Tuning a nanobody against a MarR family regulator

The target was a DNA-binding transcriptional regulator of the MarR family: MNTRRETSTNSDRLQALAEFRYVLRRFLHFSEKAAARVGVAPQQHQLLLQVAGRPAGEPATVGYLAERLSLRHHSVVELSDRCVEAGLLVREPDPRDRRAVLLRLTPEGLRMLEELSDDHTRELHELGPQMIEALGRLVR

The starting binder was a nanobody (VHH) of 116 residues: QVQLVESGGGLVQPRGSLRLSCAASGFTFSDYRMSWYRQAPGKEREMVSTIFLGASGTNYSDSVKGRFTISRDNAKNTVYLHMNSLKPEDTAVYYCNAARYSDSPWGQGTQVTVSS

Predicted complex (target, then binder):
């Protein structure tokens, strides 16, 4: 009796989910190409962004970044090694905990992140309304 | 008249070495990040290595790290790629790229072929 209604509701939901995944994929492809143009891997870009965009008072520890990036601790260490080798990050001892390490952007790392952020903001003027539309169909 | 001219490509046997050069003109070379990209037939162009301002900051793709070395000489407006332990998978056209903001000129490419 109510199977056809559930099927129609599932089809509408599947259409909205498909659109959301499509728009998200387009944005991620843009982001990957933008990172490549400035000579970094997508994960290096994301690490820099999470360091620079952390809330006030939040120390840029490996643990914090592992949570933000959904990566294991050792993966964040390896990723940060590559960013340090590229001259985009530095490591500093945490003055409150000599065993802990804080990450900071270098001036070059900040300039690069600002360039990427300008590019991403321009792209989001194009894709943002589509993302909002797709999400609005799902979370209302 | 922005120009990037690659040279040093050629045919080399596996485990061999090559040095690529890219001579730049028409812009302030020291203000640009310099990169090498490569494109194999049927594949997308991929980043190989980047050297950042200050000549000590470098980045490498996982596939070349430990085998390739990028360097730059700002006095000569030239970027280099020393390629060691070459593999057939390194066969591609190698492109030089200079990047600053959205200004990103490219060279015409130099062919590197690694065959037994």
């Amino acid at each position: 009796m109510n199977t056809r209604r559930e099927t129609s509701t599932n089809s509408d939901r599947l259409q909205a989910l498909a659109e959301f995944r499509y728009v998200l994929r387009r944005f991620l492809h843009f982001s990957e190409k933008a990172a490549a143009r400035v000579g970094v891997a997508p994960q290096q870009h994301q690490l820099l962004l999470q360091v620079a965009g952390r809330p006030a008072g939040e120390p840029a520890t490996v643990g914090y970044l592992a949570e933000r990036l959904s990566l294991r601790h050792h993966s964040v260490v390896e990723l940060s090694d590559r960013c340090v080798e590229a001259g985009l990050l530095v490591r500093e001892p945490d003055p409150r905990d000599r065993r802990a390490v804080l990450l900071r952007l270098t001036p070059e790392g900040l300039r690069m992140l600002e360039e990427l952020s300008d590019d991403h903001t321009r792209e989001l003027h194009e894709l943002g309304p589509q993302m909002i539309e797709a999400l609005g169909r799902l979370v209302r | 008249q922005v120009q990037l001219v690659e040279s040093g490509g050629g045919l080399v046997q596996p485990r061999g070495s090559l040095r690529l050069s890219c001579a730049a003109s028409g812009f302030t070379f020291s203000d640009y990040r310099m990169s090498w990209y490569r494109q194999a037939p049927g594949k997308e162009r991929e980043m190989v290595s980047t050297i950042f301002l200050g000549a000590s900051g470098t980045n490498y793709s996982d596939s070349v790290k430990g085998r390739f070395t990028i360097s730059r000489d700002n006095a000569k407006n030239t970027v280099y790629l020393h390629m060691n332990s070459l593999k057939p998978e390194d066969t591609a056209v190698y492109y030089c790229n200079a990047a600053r903001y959205s200004d990103s000129p490219w060279g015409q490419g130099t062919q590197v072929t690694v065959s037994s």

The site was mostly helical, with short loops around target Gly39 and Gly87. The nanobody's second binding loop, CDR2, lay against target Gly39 and the stretch from Glu85 to Leu88, while CDR1 and CDR3 reached the helix carrying Glu108 and Glu115. Framework residues added further contacts. Numbering runs sequentially along each chain and follows no antibody scheme. All structures and binding effects here were computed, and none was tested experimentally.

The first candidate put proline in place of Tyr101, a CDR3 residue that rested against target Glu115. Against the target, this made for a worse predicted binder, and the starting sequence remained the working design. No reliable pose emerged, so the cause was uncertain, though proline may have constrained the loop unhelpfully in this setting.

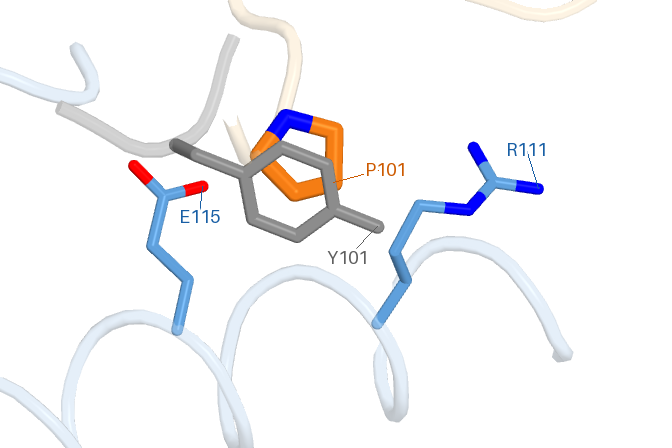
Proline (orange) in place of Tyr101 (gray), with target Arg111 and Glu115 in blue. Only one of the repeated predictions is pictured each time, with dashes for its possible hydrogen bonds; the discussion ignores those that don't recur across predictions.

Next came isoleucine in place of Arg33, which formed salt bridges from CDR1 to target Glu108 and Glu115. As modeled, the swap appeared to impair binding severely, and it was dropped. The binder could not be placed with confidence. Isoleucine cannot pair with either acid, and presumably nothing in this candidate made up for that.

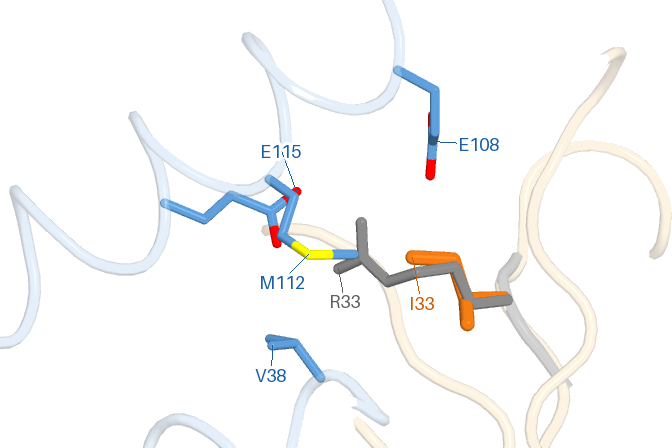
Isoleucine in place of Arg33, laid onto the earlier pose beside target Val38, Glu108, Met112 and Glu115.

Three CDR2 swaps followed together: isoleucine in place of Thr50, tyrosine in place of Phe52 and aspartate in place of Gly57. Thr50 had sat against target Gly39, Phe52 against Ala86, Leu88 and Met112, and Gly57 had grazed Glu85, Ala86 and Gly87. The combination greatly weakened predicted affinity and was set aside. It gave no dependable pose. Each swap added bulk, so crowding was plausible, but none could be blamed individually.

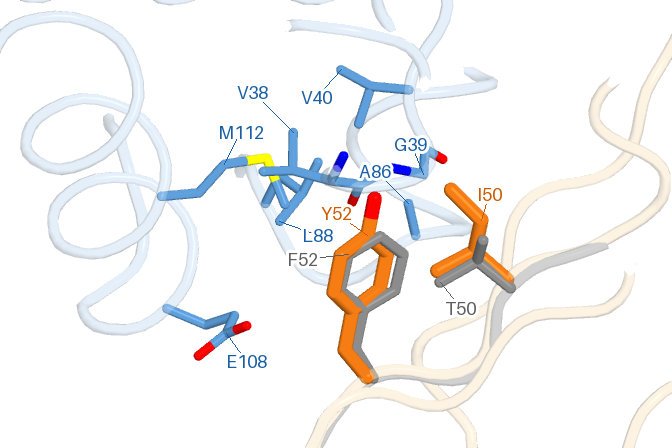
Tyrosine in place of Phe52 and isoleucine in place of Thr50, laid onto the earlier pose near target Gly39, Ala86, Leu88 and Met112.

Another candidate carried asparagine in place of Ala55, a CDR2 residue with no lasting target contact. With it, predicted binding was stronger than for the working design, and the swap was kept. Asn55 made no steady contact either, so the contacts did not explain the gain.

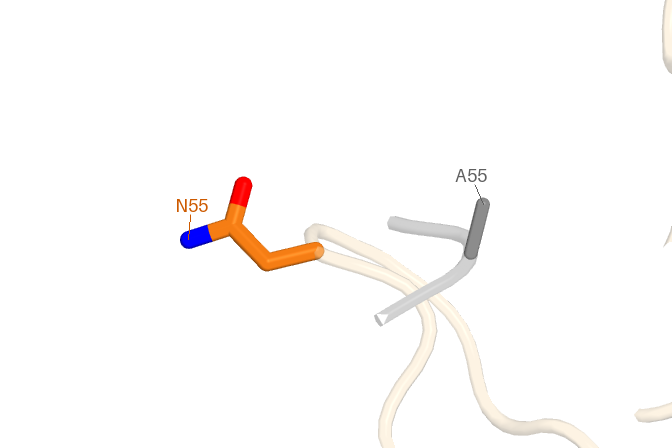
Asparagine in place of Ala55, with the old binder laid onto the new pose and no target residue close enough to draw.

Isoleucine was then tried in place of Leu53, which only brushed target Glu108 from CDR2. This yielded a binder predicted to be about equivalent to the working design, so leucine stayed. Isoleucine brushed the same glutamate, while binder Tyr101 lost a backbone hydrogen bond to target Glu115. Exchanging similar hydrocarbon side chains at so marginal a contact probably mattered little.

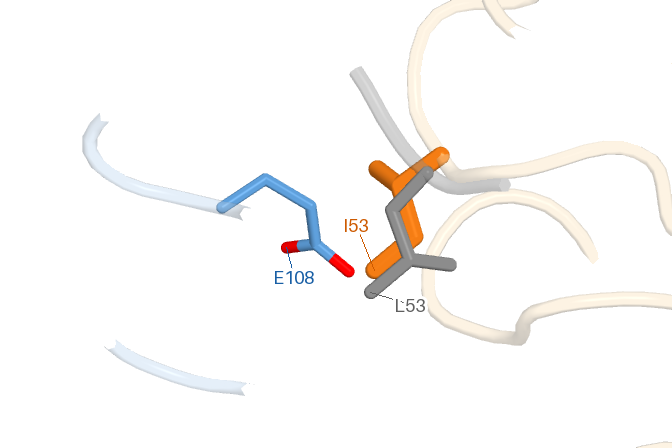
Isoleucine in place of Leu53, beside target Glu108.

The next swap was serine in place of Thr50, the CDR2 residue lying against target Gly39. It made for a far worse predicted binder and was discarded. No trustworthy pose was found. Serine keeps threonine's hydroxyl but lacks its methyl group, suggesting that the methyl filled space against the target loop or held the hydroxyl in position.

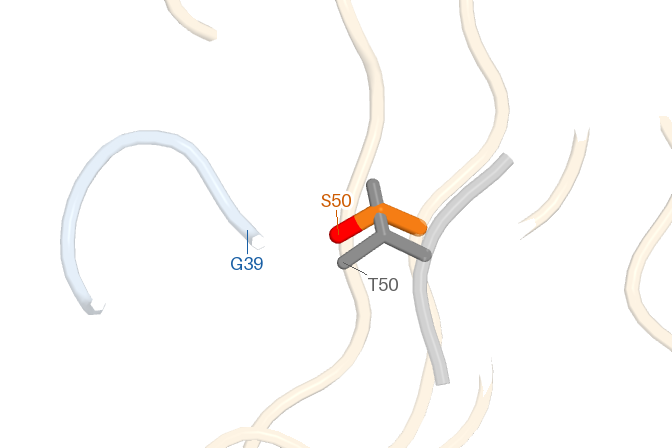
Serine in place of Thr50, beside target Gly39.

A paired change in CDR2 put alanine in place of Leu53 and serine in place of Gly54. The leucine had lightly touched target Glu108, and the glycine had no regular partner. In the model, the pair appeared to enhance binding, and both were carried forward. Ala53 made no steady contact, but Ser54 hydrogen-bonded to Glu108, and binder Asn55 gained a hydrogen bond to the backbone of target Gly87. Binder Tyr101 lost its packing and backbone hydrogen bond with target Glu115. A hydroxyl suits a carboxylate better than a hydrocarbon does, so the new polar contacts may have outweighed those losses, although neither swap was tested alone.

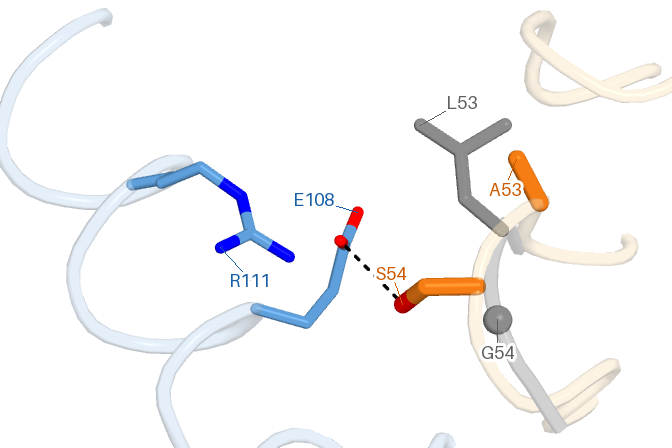
Serine in place of Gly54 and alanine in place of Leu53, with target Glu108 and Arg111.

In CDR1, glycine went in place of Ser30, which had no consistent contact with the target. Predicted affinity was left about as it was, and the swap was not adopted. Gly30 found no partner either, which probably explained the indifference, though binder Tyr101 settled back against target Glu115.

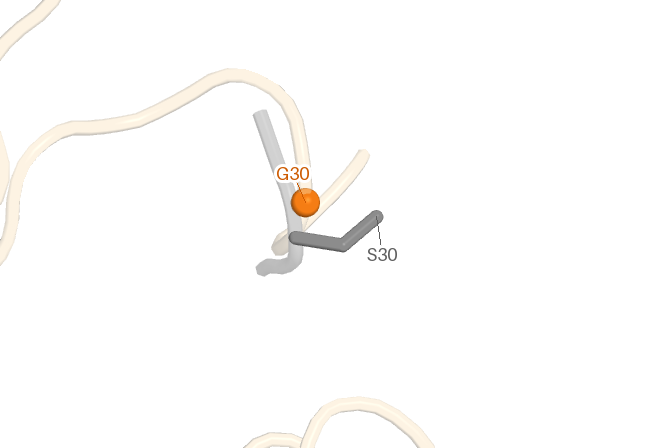
Glycine in place of Ser30, with no target residue near enough to show.

Proline was next put in place of Thr58, whose backbone hydrogen-bonded from CDR2 to the backbone of target Glu85 and Ala86. With proline there, computed binding was far weaker than for the working design, so threonine remained. The complex had no convincing pose. Proline lacks an amide hydrogen and restricts backbone angles, and either feature could have disrupted the pairing between the chains.

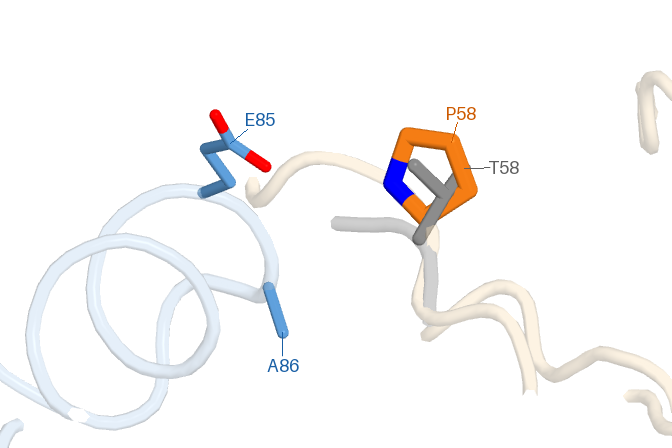
Proline in place of Thr58, with target Glu85 and Ala86.

Another candidate had arginine in place of Thr50, again changing the contact with target Gly39. It yielded a much looser predicted binder and was rejected. No pose could be assigned confidently, but arginine was probably too long for so close an approach to the target backbone. Taken with the serine result, this suggested a snug space fitted to threonine.

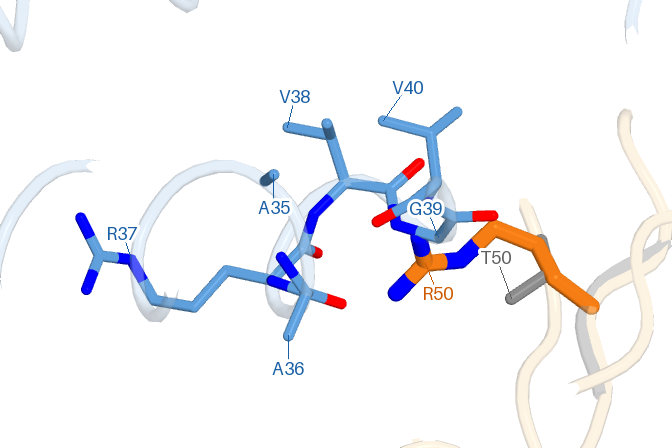
Arginine in place of Thr50, laid onto the earlier pose beside target Ala35 through Val40.

Glutamine then went in place of Gly57, where CDR2 skimmed target Glu85, Ala86 and Gly87. This made for a far worse binder in the prediction, and glycine was retained. The binder's placement was unresolved. A side chain here may have collided with the target, or the loop may have needed a backbone shape that glycine adopts most easily. Light contact evidently did not mean spare room.

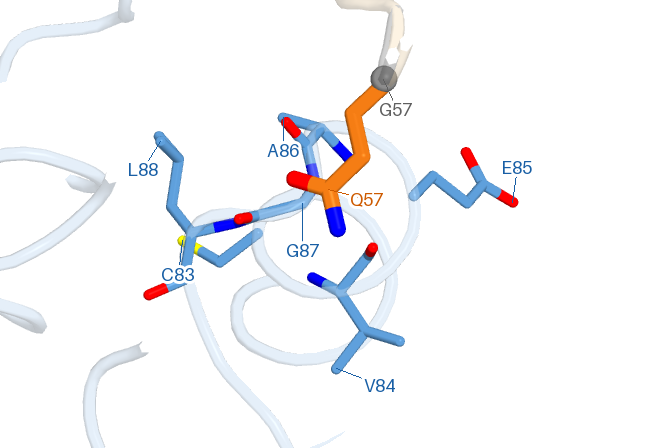
Glutamine in place of Gly57, laid onto the earlier pose beside target Cys83 through Leu88.

Proline in place of Tyr101 came up again, now with the tyrosine only grazing target Glu115. This time the modeled swap appeared to enhance binding, and it joined the working design. Pro101 nestled against target Val38, Glu115 and Asp119. Binder Arg33 traded packing on Val38 for a hydrogen bond to its backbone, and gained a salt bridge to target Glu108 and contact with Met112. Binder Tyr37 lost its hydrogen bond to the backbone of target Ala36, and binder Phe52 lost contact with Met112. Only the swaps at binder positions 53 to 55 separated this candidate from the first, so they may have shifted the fit enough to suit a compact residue in CDR3.

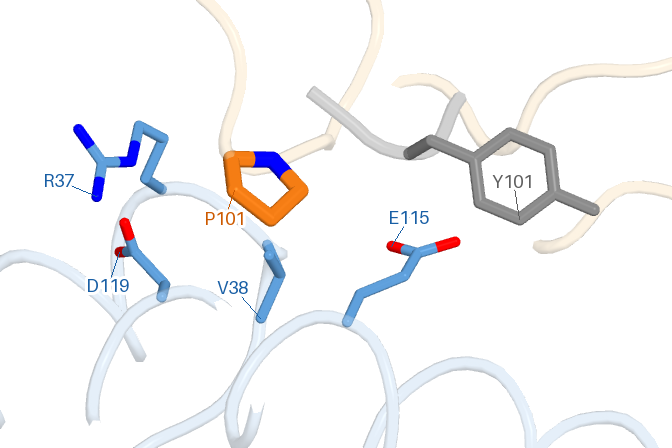
Proline in place of Tyr101, with the old binder laid onto the new pose near target Arg37, Val38, Glu115 and Asp119.

The following candidate combined arginine in place of Ser54, aspartate in place of Gly57 and isoleucine in place of Pro101. Ser54 by then only brushed target Glu108, Gly57 skimmed Glu85 through Gly87, and Pro101 lay against Val38, Glu115 and Asp119. Predicted affinity fell sharply, and none of the three was kept. There was no reliable pose to inspect. Aspartate was a reasonable suspect, since it brought negative charge near target Glu85 and glutamine alone had fared badly there, but the other swaps could have contributed.

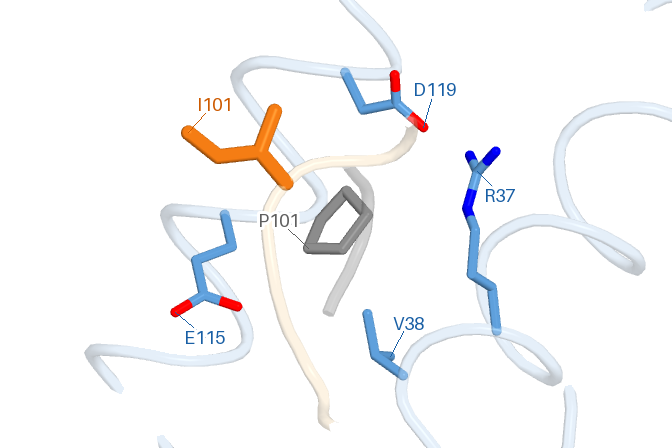
Isoleucine in place of Pro101, laid onto the earlier pose near target Arg37, Val38, Glu115 and Asp119.

Then came serine in place of Arg33, valine in place of Pro101 and alanine in place of Ser102. Arg33 had bridged to target Glu108 and Glu115, bonded to the Val38 backbone and leaned on Met112, but it also sat near the like charge of Arg111. Pro101 had touched target Val38, Glu115 and Asp119, while Ser102 had no steady partner. With all three swaps in place, predicted binding was stronger, and this became the working design.

Ser33 merely grazed target Glu108. Val101 lay against target Glu115 and Asp119 and made backbone hydrogen bonds to Arg37 and Glu115, and the Ala102 backbone also bonded to Arg37. These CDR3 bonds, perhaps with relief of the repulsion from Arg111, may have offset the lost salt bridges as nothing had with isoleucine at position 33. The credit belonged to the set as a whole.

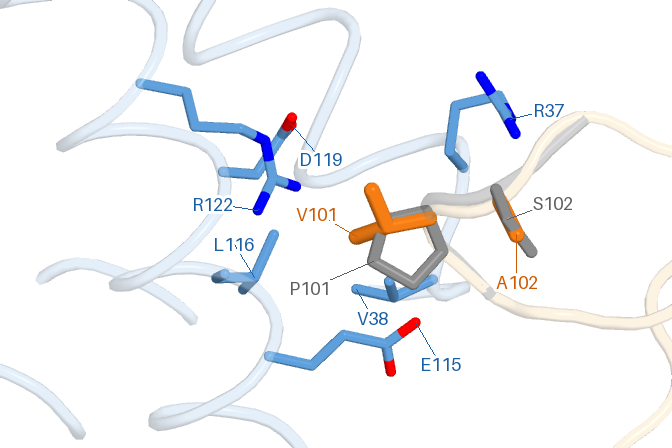
Valine in place of Pro101 and alanine in place of Ser102, with target residues including Arg37, Glu115 and Asp119.

Aspartate was next tried in place of Val101, with its backbone bonds to target Arg37 and Glu115 and its packing against Glu115 and Asp119. The swap yielded a far looser predicted binder, so valine stayed. No credible pose remained, most likely because a carboxylate was repelled by the two target acids.

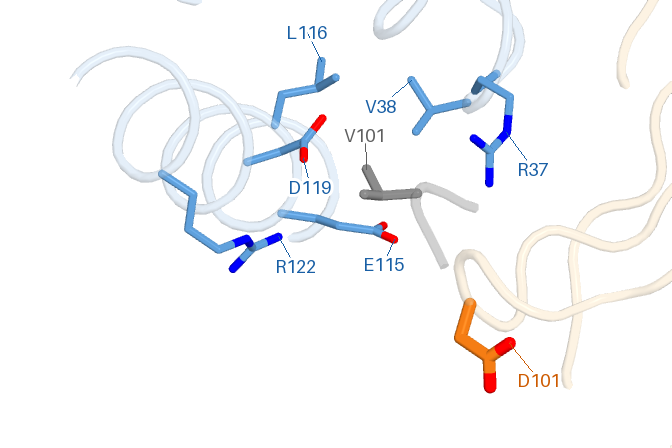
Aspartate in place of Val101, laid onto the earlier pose near target Arg37, Glu115 and Asp119.

A CDR3 pair put glutamine in place of Arg100 and isoleucine in place of Asp103. Both old residues had held target Arg37, Arg100 through backbone hydrogen bonds and Asp103 through a salt bridge. The pair made for a far worse predicted binder and was not kept. Neither new residue had a steady target contact. Losing the salt bridge was a plausible cause, though a change in loop shape from either swap could also have mattered.

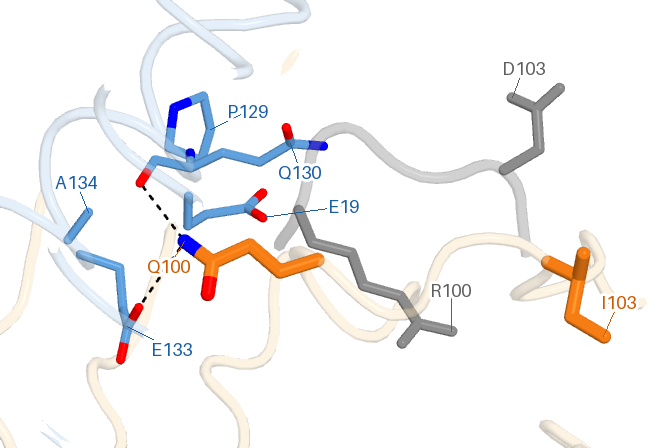
Glutamine in place of Arg100 and isoleucine in place of Asp103, with the old binder laid onto the new pose near target Glu19, Pro129, Gln130, Glu133 and Ala134.

The best design overall carried Ser33, Ala53, Ser54, Asn55, Val101 and Ala102. It had a confidently modeled interface and was predicted to bind far better than the start. Its sequence was: QVQLVESGGGLVQPRGSLRLSCAASGFTFSDYSMSWYRQAPGKEREMVSTIFASNSGTNYSDSVKGRFTISRDNAKNTVYLHMNSLKPEDTAVYYCNAARVADSPWGQGTQVTVSS

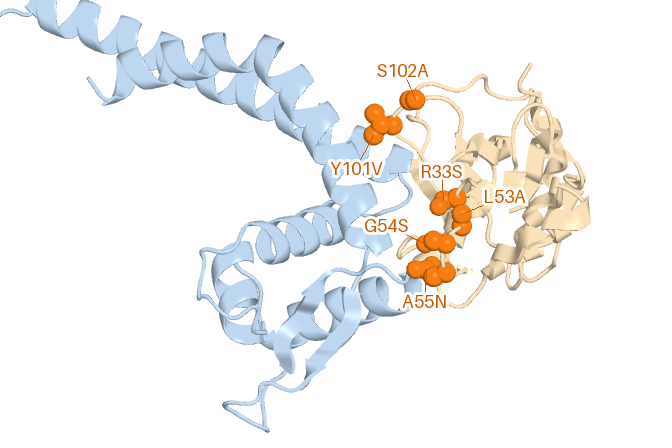
The whole final complex, with the target pale blue, the binder pale orange and the side chains that differ from the start as orange spheres.

Taken together, the predictions favored a closely fitted CDR2. Thr50 packed against and hydrogen-bonded to target Gly39, Gly57 stayed free of a side chain, and the Thr58 backbone paired with target Glu85 and Ala86. Aromatic Phe52 covered target Ala86 and Leu88, while small polar side chains supplied hydrogen bonds: Ser54 to target Glu108, Asn55 to Gly87, and Asn59 to Gly39 and Gln44. In the framework, which was never varied, Tyr37 and Met47 lay along target Ala36 to Val40, and Asp62 and Lys65 formed salt bridges with target Arg82 and Glu85, respectively.

In CDR3, the predictions favored holding target Arg37 with the backbone of residues 100 to 102 and an acid at 103. Once CDR2 had changed, they also favored a compact, uncharged residue at 101. They argued against shrinking or enlarging Thr50, adding a side chain at 57, and placing proline at 58 or negative charge at 101. They tolerated the loss of Arg33 only when serine replaced it alongside Val101 and Ala102.